# Point mutations in a minibinder against a carboxypeptidase regulatory-like domain

The target is a carboxypeptidase regulatory-like domain-containing protein from Planctomycetaceae.

Target sequence: MIFRTTSFLRRTSLLLTMIAVLPILTACSPTPEDQPEVGFVTGIVVLDGEPVTGAVVDFAPASGRPSSGITDKEGRYELAYNPTTKGAKIGKHTVRISTQRYIENPDGSTSEQTEIIPEKYNDQSTLTVEVKPGENDFPFSLDKE

Starting binder sequence: SEEEERQYKEGLKLYFEFLRLSKGIREKKDLKDLYEDTAPLIKSPEYLEYFKELFKRLDREIPQ

This is the structural model for those sequences.
């Protein structure tokens, strides 16, 4: 009985106190050292000289999680590793570029964006780059063949 | 409150970022890794449940 009632009251009060302290500790604490070192990556994708809009650019490292971005109307992309970290892990990456994907429309329906990039740049890609610390610019000039 | 609104807006932002970043992922372990990077950032319990359901759905869509 005492355990249950005091626990609820104490937990509610303690939770509010711990919540208030947690933001302060986070603001004062150093950034975790476990995150991988990344380099910022941007570039432009063209196909037969024309910017490719809505292409997913995927950088896959030798091991671990990839980074990705989507090209804008000018064909420009910027990679993200996770929601708070821009860039890609340092080292060599296999690059895959594709336009096929399902798009969720505002009305809840889905539509399919058609693939226009040859397989030699996605499923069978041999494109490789090396990401260095700092800023990296990797343009891709693709041929439809 | 302002704090609740901030937590809701941050949860919404993280949901969209996760959805976008997950589209380049082709292995279940990499999706789980991204989820584990993202879930601790979610202060809204409501959006944490949305993320759990989204993760389960996307995980089923990635081949074994």
């Amino acid at each position: 009985m005492i355990f249950r009632t005091t626990s609820f009251l104490r937990r509610t009060s303690l939770l509010l106190t711990m919540i208030a302290v947690l933001p302060i500790l986070t603001a004062c604490s150093p950034t975790p050292e476990d995150q991988p070192e990344v380099g910022f990556v941007t570039g432009i994708v063209v196909l037969d000289g024309e910017p490719v809009t809505g292409a997913v650019v995927d950088f896959a490292p030798a091991s671990g999680r990839p980074s990705s971005g989507i090209t804008d109307k000018e064909g420009r992309y910027e990679l993200a590793y996770n929601p708070t970290t821009k860039g890609a892990k340092i080292g060599k990456h296999t690059v895959r570029i594709s336009t096929q994907r399902y798009i969720e429309n505002p009305d809840g329906s889905t539509s399919e964006q058609t693939e226009i990039i040859p397989e030699k740049y996605n499923d069978q890609s041999t494109l490789t780059v090396e990401v260095k610390p700092g800023e990296n610019d990797f343009p891709f000039s693709l041929d439809k063949e | 409150s302002e704090e609740e609104e901030r937590q809701y807006k941050e949860g919404l932002k993280l949901y969209f970022e996760f959805l976008r970043l997950s589209k380049g992922i082709r292995e279940k372990k990499d999706l789980k890794d991204l989820y584990e990077d993202t879930a601790p950032l979610i202060k809204s319990p409501e959006y944490l449940e949305y993320f759990k359901e989204l993760f389960k759905r996307l995980d089923r869509e990635i081949p074994q």

Nothing here is measured at the bench; the structures and all effects on binding are computed predictions.

## Round 1: Asp30Pro

The binder is changed by Asp30Pro, and predicted binding is severely impaired. In the starting design, Asp30 of helix 2 rests against target Arg65, but the mutant cannot be placed reliably on the target. Proline removes a negative charge beside the arginine and constrains the backbone, and either could be responsible. The starting design remains the parent.

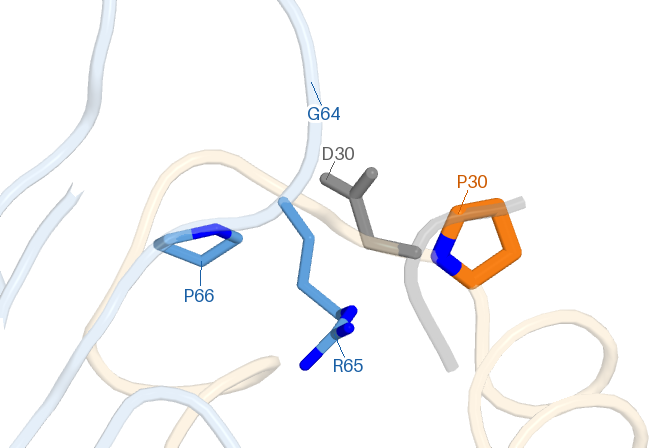
Asp30Pro overlaid on the parent's pose, with the old side chain in gray, the new one in orange and target Gly64, Arg65 and Pro66 in blue. The close-ups each come from a single predicted structure, whose polar contacts are dashed; the discussion ignores those that don't recur across predictions.

## Round 2: Arg20Ile

Consider Arg20Ile, which improves modelled binding. Both side chains reach from helix 1 to target Ile70, and a compact hydrocarbon probably suits that nonpolar partner better than a long, charged arginine. Nearby, binder Leu21 picks up target Ser68, while binder Glu17 lets go of target Pro83. This variant becomes the parent.

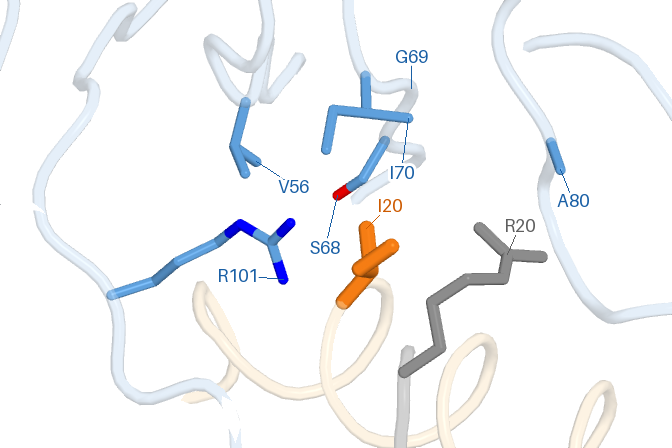
Arg20Ile among target Val56, Ser68, Ile70, Ala80 and Arg101.

## Round 3: Tyr50Phe

The calculations indicate that Tyr50Phe is about neutral toward complex formation. Either ring on helix 3 lies against target Pro106, so the tyrosine hydroxyl appears to contribute little. The parent keeps Tyr50.

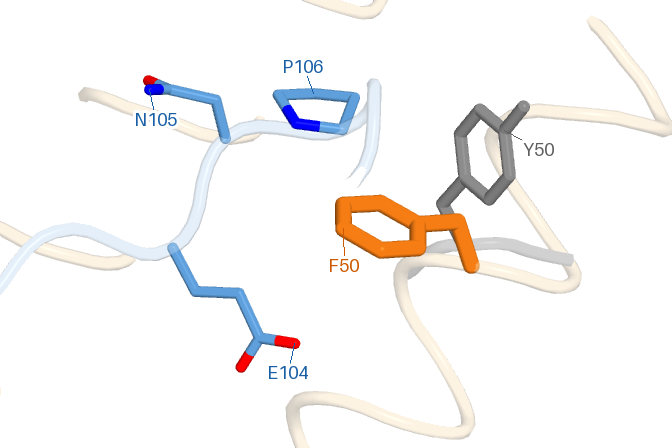
Tyr50Phe beside target Glu104, Asn105 and Pro106.

## Round 4: Leu14Tyr

According to the prediction, Leu14Tyr makes the binder far worse at holding the target. Leu14 of helix 1 sits against target Pro83, and with tyrosine there no convincing complex emerges. I suspect the longer, rigid ring cannot fit where leucine meets the proline. Leu14 stays.

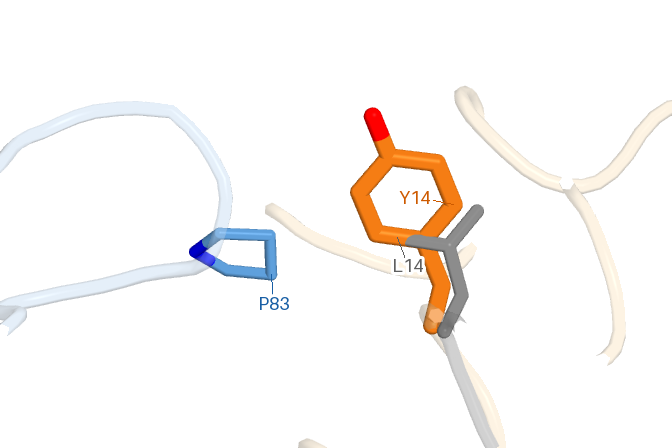
Leu14Tyr overlaid on the parent's pose, next to target Pro83.

## Round 5: Asp33Tyr

The binder takes Asp33Tyr, and what follows is weaker predicted binding. Asp33 of helix 2 is linked to target Arg65 by a backbone hydrogen bond, whereas tyrosine only grazes that residue. A carboxylate is presumably a better neighbour for the positive guanidinium than a bulky neutral ring. The mutation is dropped.

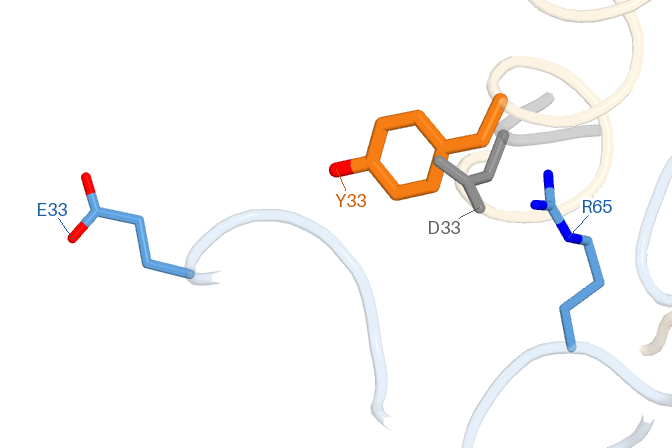
Binder Asp33Tyr with the target's Glu33 and Arg65.

## Round 6: Asp37His

Take Asp37His, which worsens binding in the model. From helix 2, Asp37 forms a salt bridge with target Arg65 and leans on target Asn82, to which it also hydrogen-bonds. Histidine still touches the asparagine but makes neither polar interaction, which is the likely cost. Binder Asp30 also leaves target Gly64, and although binder Arg26 is no longer near the like-charged target Arg96, any relief is insufficient. Asp37 is retained.

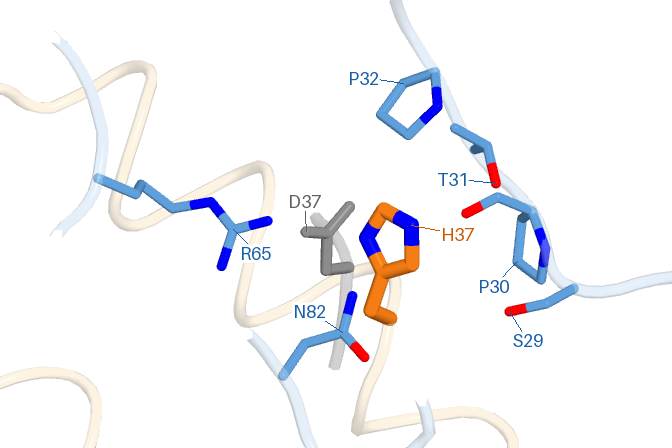
Asp37His with target Arg65, Asn82 and the stretch from Ser29 to Pro32.

## Round 7: Leu41Glu

By calculation, Leu41Glu disfavors complex formation. Leu41 of helix 2 covers both Pro83 and Thr84 of the target, while glutamate keeps only the threonine. A proline ring offers nothing to a carboxylate, so this looks like a loss of useful nonpolar packing. The parent is unchanged.

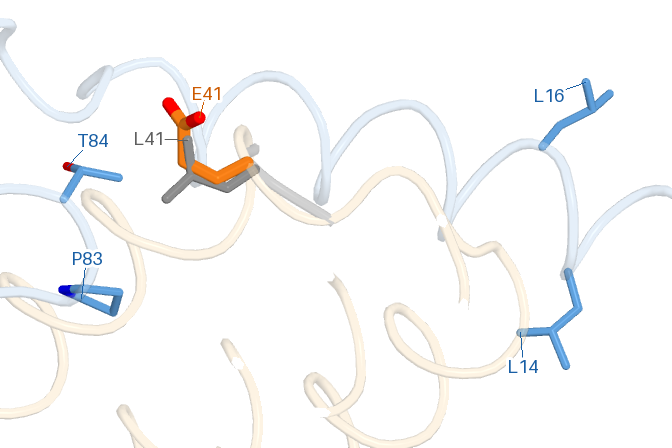
Leu41Glu with the target's Leu14, Leu16, Pro83 and Thr84.

## Round 8: Tyr50Lys

The prediction has Tyr50Lys making the binder better at holding the target. The tyrosine's contact with target Pro106 disappears, lysine finds no consistent partner, and binder Tyr15 loses Pro106 as well. These contacts do not explain the gain. A positive charge in the vicinity of target Glu104 might help, but that is conjecture. Lys50 joins Ile20 in the new parent.

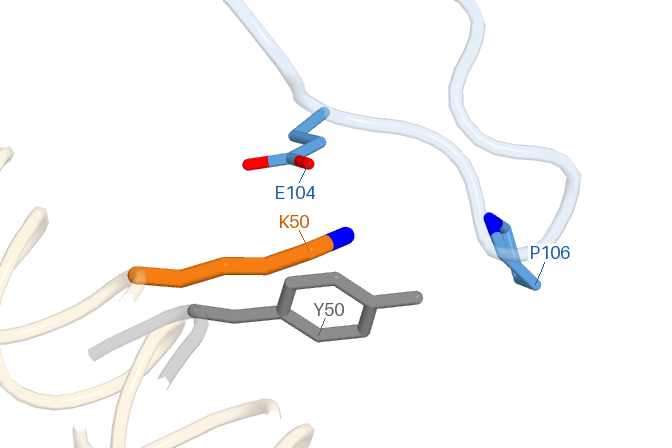
Tyr50Lys near target Glu104 and Pro106.

## Round 9: Glu49Asp

The binder is changed by Glu49Asp, with no net effect on predicted binding. Neither acid on helix 3 engages the target persistently, so it is reasonable that shortening the side chain matters little. Binder Phe16 comes into contact with target Glu104, without evident benefit. The parent keeps Glu49.

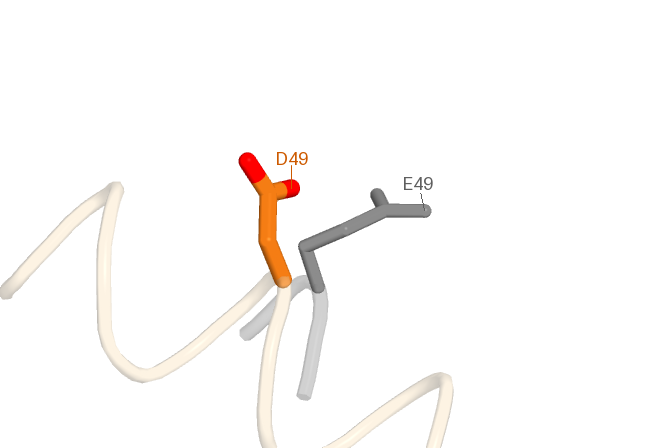
Glu49Asp, with no target residue near enough to draw.

## Round 10: Ile20Phe

Consider Ile20Phe, which is expected to weaken binding. In this parent, Ile20 lightly brushes target Val56, Ser68, Ile70 and Arg101. Phenylalanine settles more firmly on target Val56, Ser68 and Gly69, but binder Leu21, Lys23 and Leu41 lose their packing with target Ser68, Val56 and Pro83, respectively. The larger ring seems to win its own contacts by displacing others. Ile20 stays.

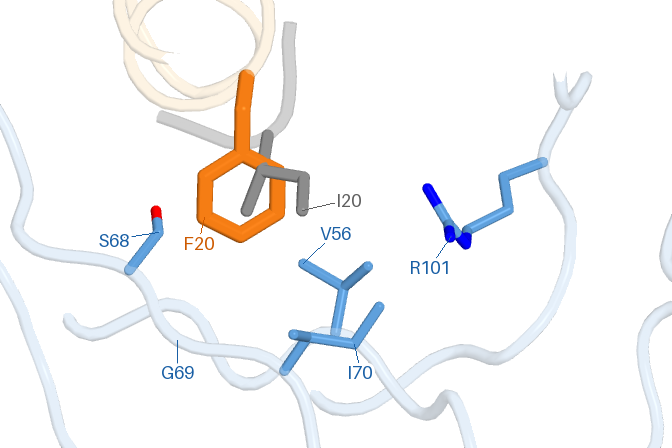
Ile20Phe among target Val56, Ser68, Gly69, Ile70 and Arg101.

## Round 11: Asp33His

The calculations indicate that Asp33His disfavors the complex. Here the parent's Asp33 makes a salt bridge with target Arg65, which histidine scarcely reaches. As with tyrosine, a largely neutral ring replaces the acid, supporting the idea that this position prefers a small, negative side chain. The parent stands.

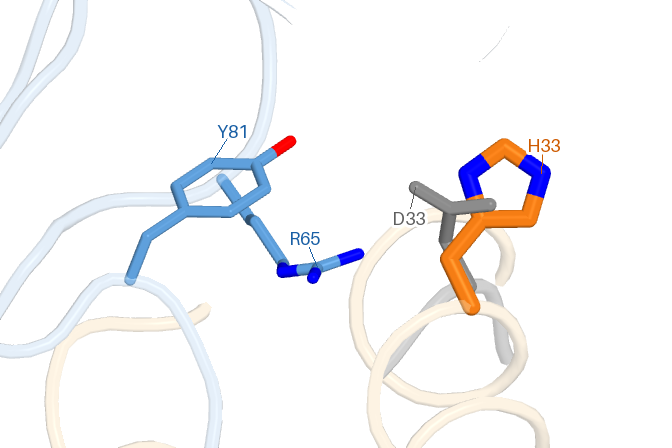
Asp33His with target Arg65 and Tyr81.

## Round 12: Leu34Glu

According to the model, Leu34Glu leaves the binder much less able to hold the target. Leu34 of helix 2 nestles against target Arg65 and Asn82, and the mutant has no well-defined binding mode. An acid near an arginine might look attractive, but this position probably needs hydrophobic packing, and a carboxylate is costly to strip of water. Leu34 is kept.

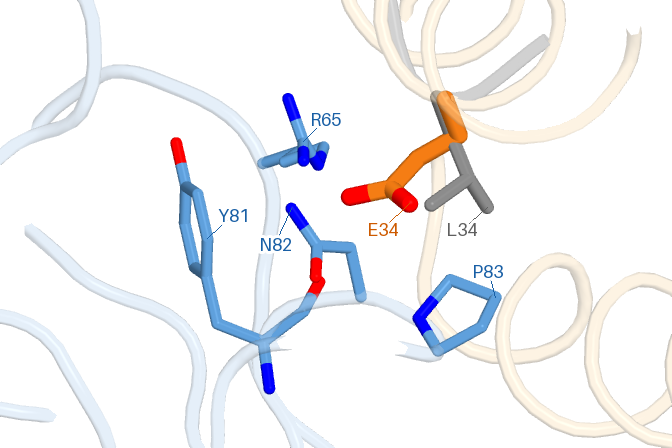
Leu34Glu overlaid on the parent's pose, with target Arg65, Tyr81, Asn82 and Pro83.

## Round 13: Arg26Trp

The binder receives Arg26Trp, and a large loss of predicted binding follows. Arg26, in a binder loop, lies close to target Arg96, an apparently repulsive pairing. Yet the tryptophan variant cannot be positioned with any assurance, which the parent's contacts do not explain. The indole may be too bulky, or the arginine may support the loop's shape. Arg26 remains.

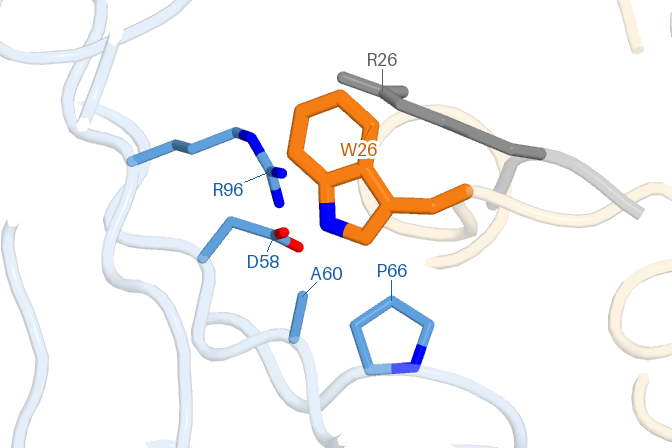
Arg26Trp overlaid on the parent's pose, with target Asp58, Ala60, Pro66 and Arg96.

## Round 14: Lys50His

Take Lys50His, which leaves modelled binding about where it is. Unlike the unpartnered lysine, histidine touches target Pro106. Binder Tyr15 also regains that proline and hydrogen-bonds to the backbone of target Glu104, while binder Asp33 loses its salt bridge to target Arg65. These changes may offset one another. Since histidine does as well as lysine, contact with the proline is unlikely to be harmful in itself. The parent keeps Lys50.

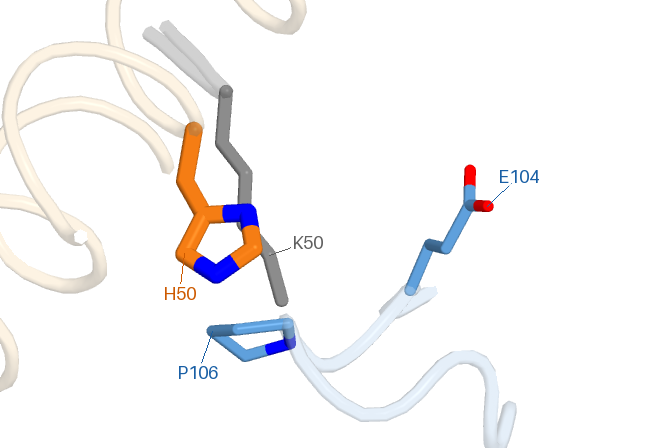
Lys50His near target Glu104 and Pro106.

## Round 15: Leu41Phe

In the calculations, Leu41Phe strongly disfavors complex formation. Leucine spans target Pro83 and Thr84, but phenylalanine holds no lasting contact, and binder Asp37 loses its packing against target Asn82. Together with the glutamate result, this suggests that the site needs leucine's size and shape as well as its hydrophobicity. Leu41 stays.

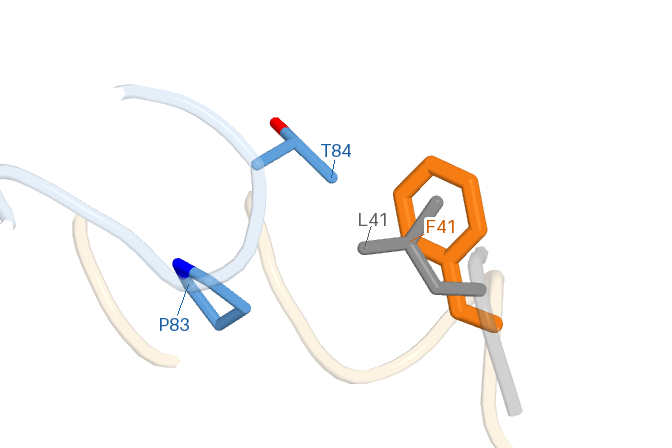
Leu41Phe beside target Pro83 and Thr84.

## Round 16: Tyr15Lys

The prediction is that Tyr15Lys makes the binder far worse at holding the target. Tyr15 of helix 1 lies along target Glu104 and hydrogen-bonds to it; the lysine variant yields no trustworthy arrangement of the two chains. A complementary charge apparently cannot replace a flat ring tipped with a hydroxyl. The mutation is not carried forward.

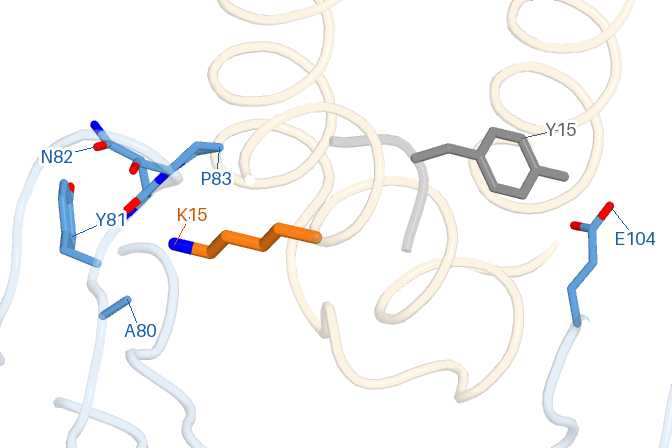
Tyr15Lys overlaid on the parent's pose, with target Ala80 through Pro83 and Glu104.

## Round 17: Asp30Lys

The binder is changed by Asp30Lys, and computed binding suffers badly. Asp30 tucks against target Gly64 and Arg65, whereas the mutant's placement is uncertain. Lysine would bring a positive charge up to the arginine. Proline also fares very poorly here, so the simplest shared explanation is loss of the short acidic side chain. Asp30 is retained.

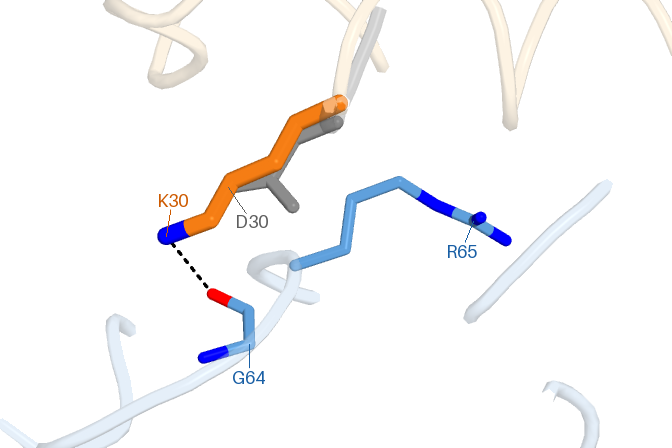
Asp30Lys beside target Gly64 and Arg65.

## Round 18: Lys23Leu

Consider Lys23Leu, which sharply worsens predicted binding. Lys23 of helix 1 rests on target Val56 and hydrogen-bonds to the backbone of target Gln100. Leucine keeps the valine and adds target Arg101, but its side chain cannot donate that bond. Binder Asp30 also loses target Gly64, and binder Leu41 loses target Pro83, so the lysine may help set the seating of the whole binder. It stays in the parent.

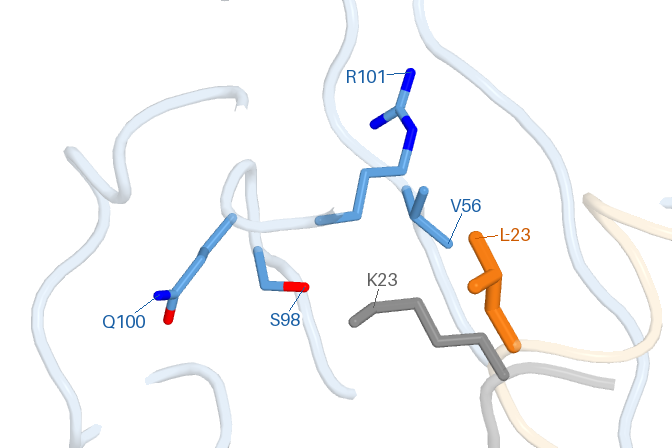
Lys23Leu with target Val56, Ser98, Gln100 and Arg101.

## Round 19: Phe16Asn

The calculations indicate that Phe16Asn strongly favors complex formation. Phe16 of helix 1 has no stable partner on the target, while asparagine fits against target Glu104 and hydrogen-bonds to its backbone. Binder Leu12 now meets target Glu104 and Asn105, and binder Tyr8 bonds to the backbone of target Pro106. The small amide plausibly lets this part of the helix settle against the target strand, outweighing the lost salt bridge between binder Asp33 and target Arg65. Asn16 is carried forward.

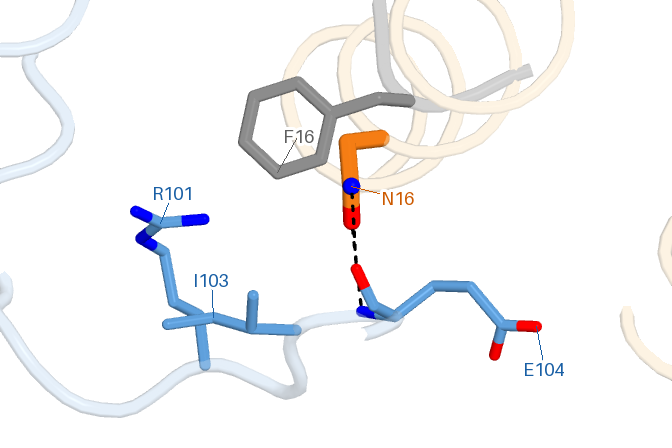
Phe16Asn with target Arg101, Ile103 and Glu104.

## The design with Phe16Asn, Arg20Ile and Tyr50Lys

The best design of the series combines these three mutations. Its predicted binding is far better than that of the start, and its interface is modelled with confidence.

Final binder sequence: SEEEERQYKEGLKLYNEFLILSKGIREKKDLKDLYEDTAPLIKSPEYLEKFKELFKRLDREIPQ

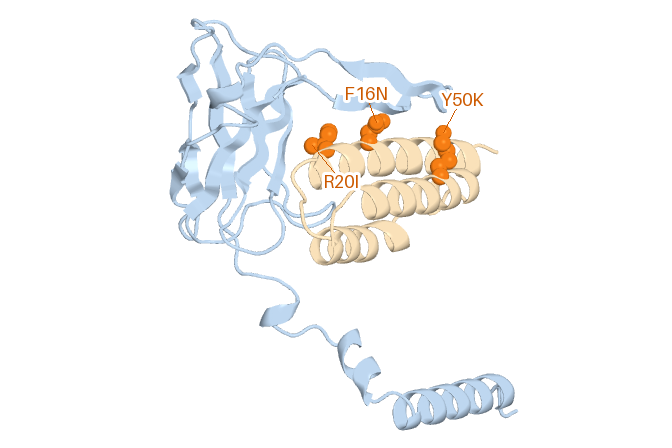
The whole final complex, with the target in pale blue, the binder in pale orange and the side chains that differ from the start as orange spheres.

## What this target wants from a binder

Around target Asn82, Pro83 and Thr84, the predictions favor aliphatic packing, supplied by binder Leu14, Leu21, Leu34 and Leu41. Beside target Arg65 they favor short acids at binder positions 30, 33 and 37, with Asp37 linking the arginine and target Asn82. Over target Val56 and Ile70, binder position 20 does best with a compact hydrophobe such as isoleucine, and position 23 with a lysine that can both pack and donate a hydrogen bond.

Along target Glu104 to Pro106, the models favor close packing with hydrogen bonds: tyrosine at binder position 15 and a small amide at 16, accompanied by Tyr8, Leu12 and Tyr47, which are not varied here. Binder position 50 does better with lysine or histidine than with tyrosine or phenylalanine, and in the final complex Lys50 forms a salt bridge with target Glu104.

On the binder, the predictions argue against aromatic rings at 14, 20 and 41, glutamate at 34 and 41, and giving up the acids near target Arg65 or the hydrogen-bonding side chains at 15 and 23. They also disfavor tryptophan at 26, even though the arginine it replaces sits near a like charge.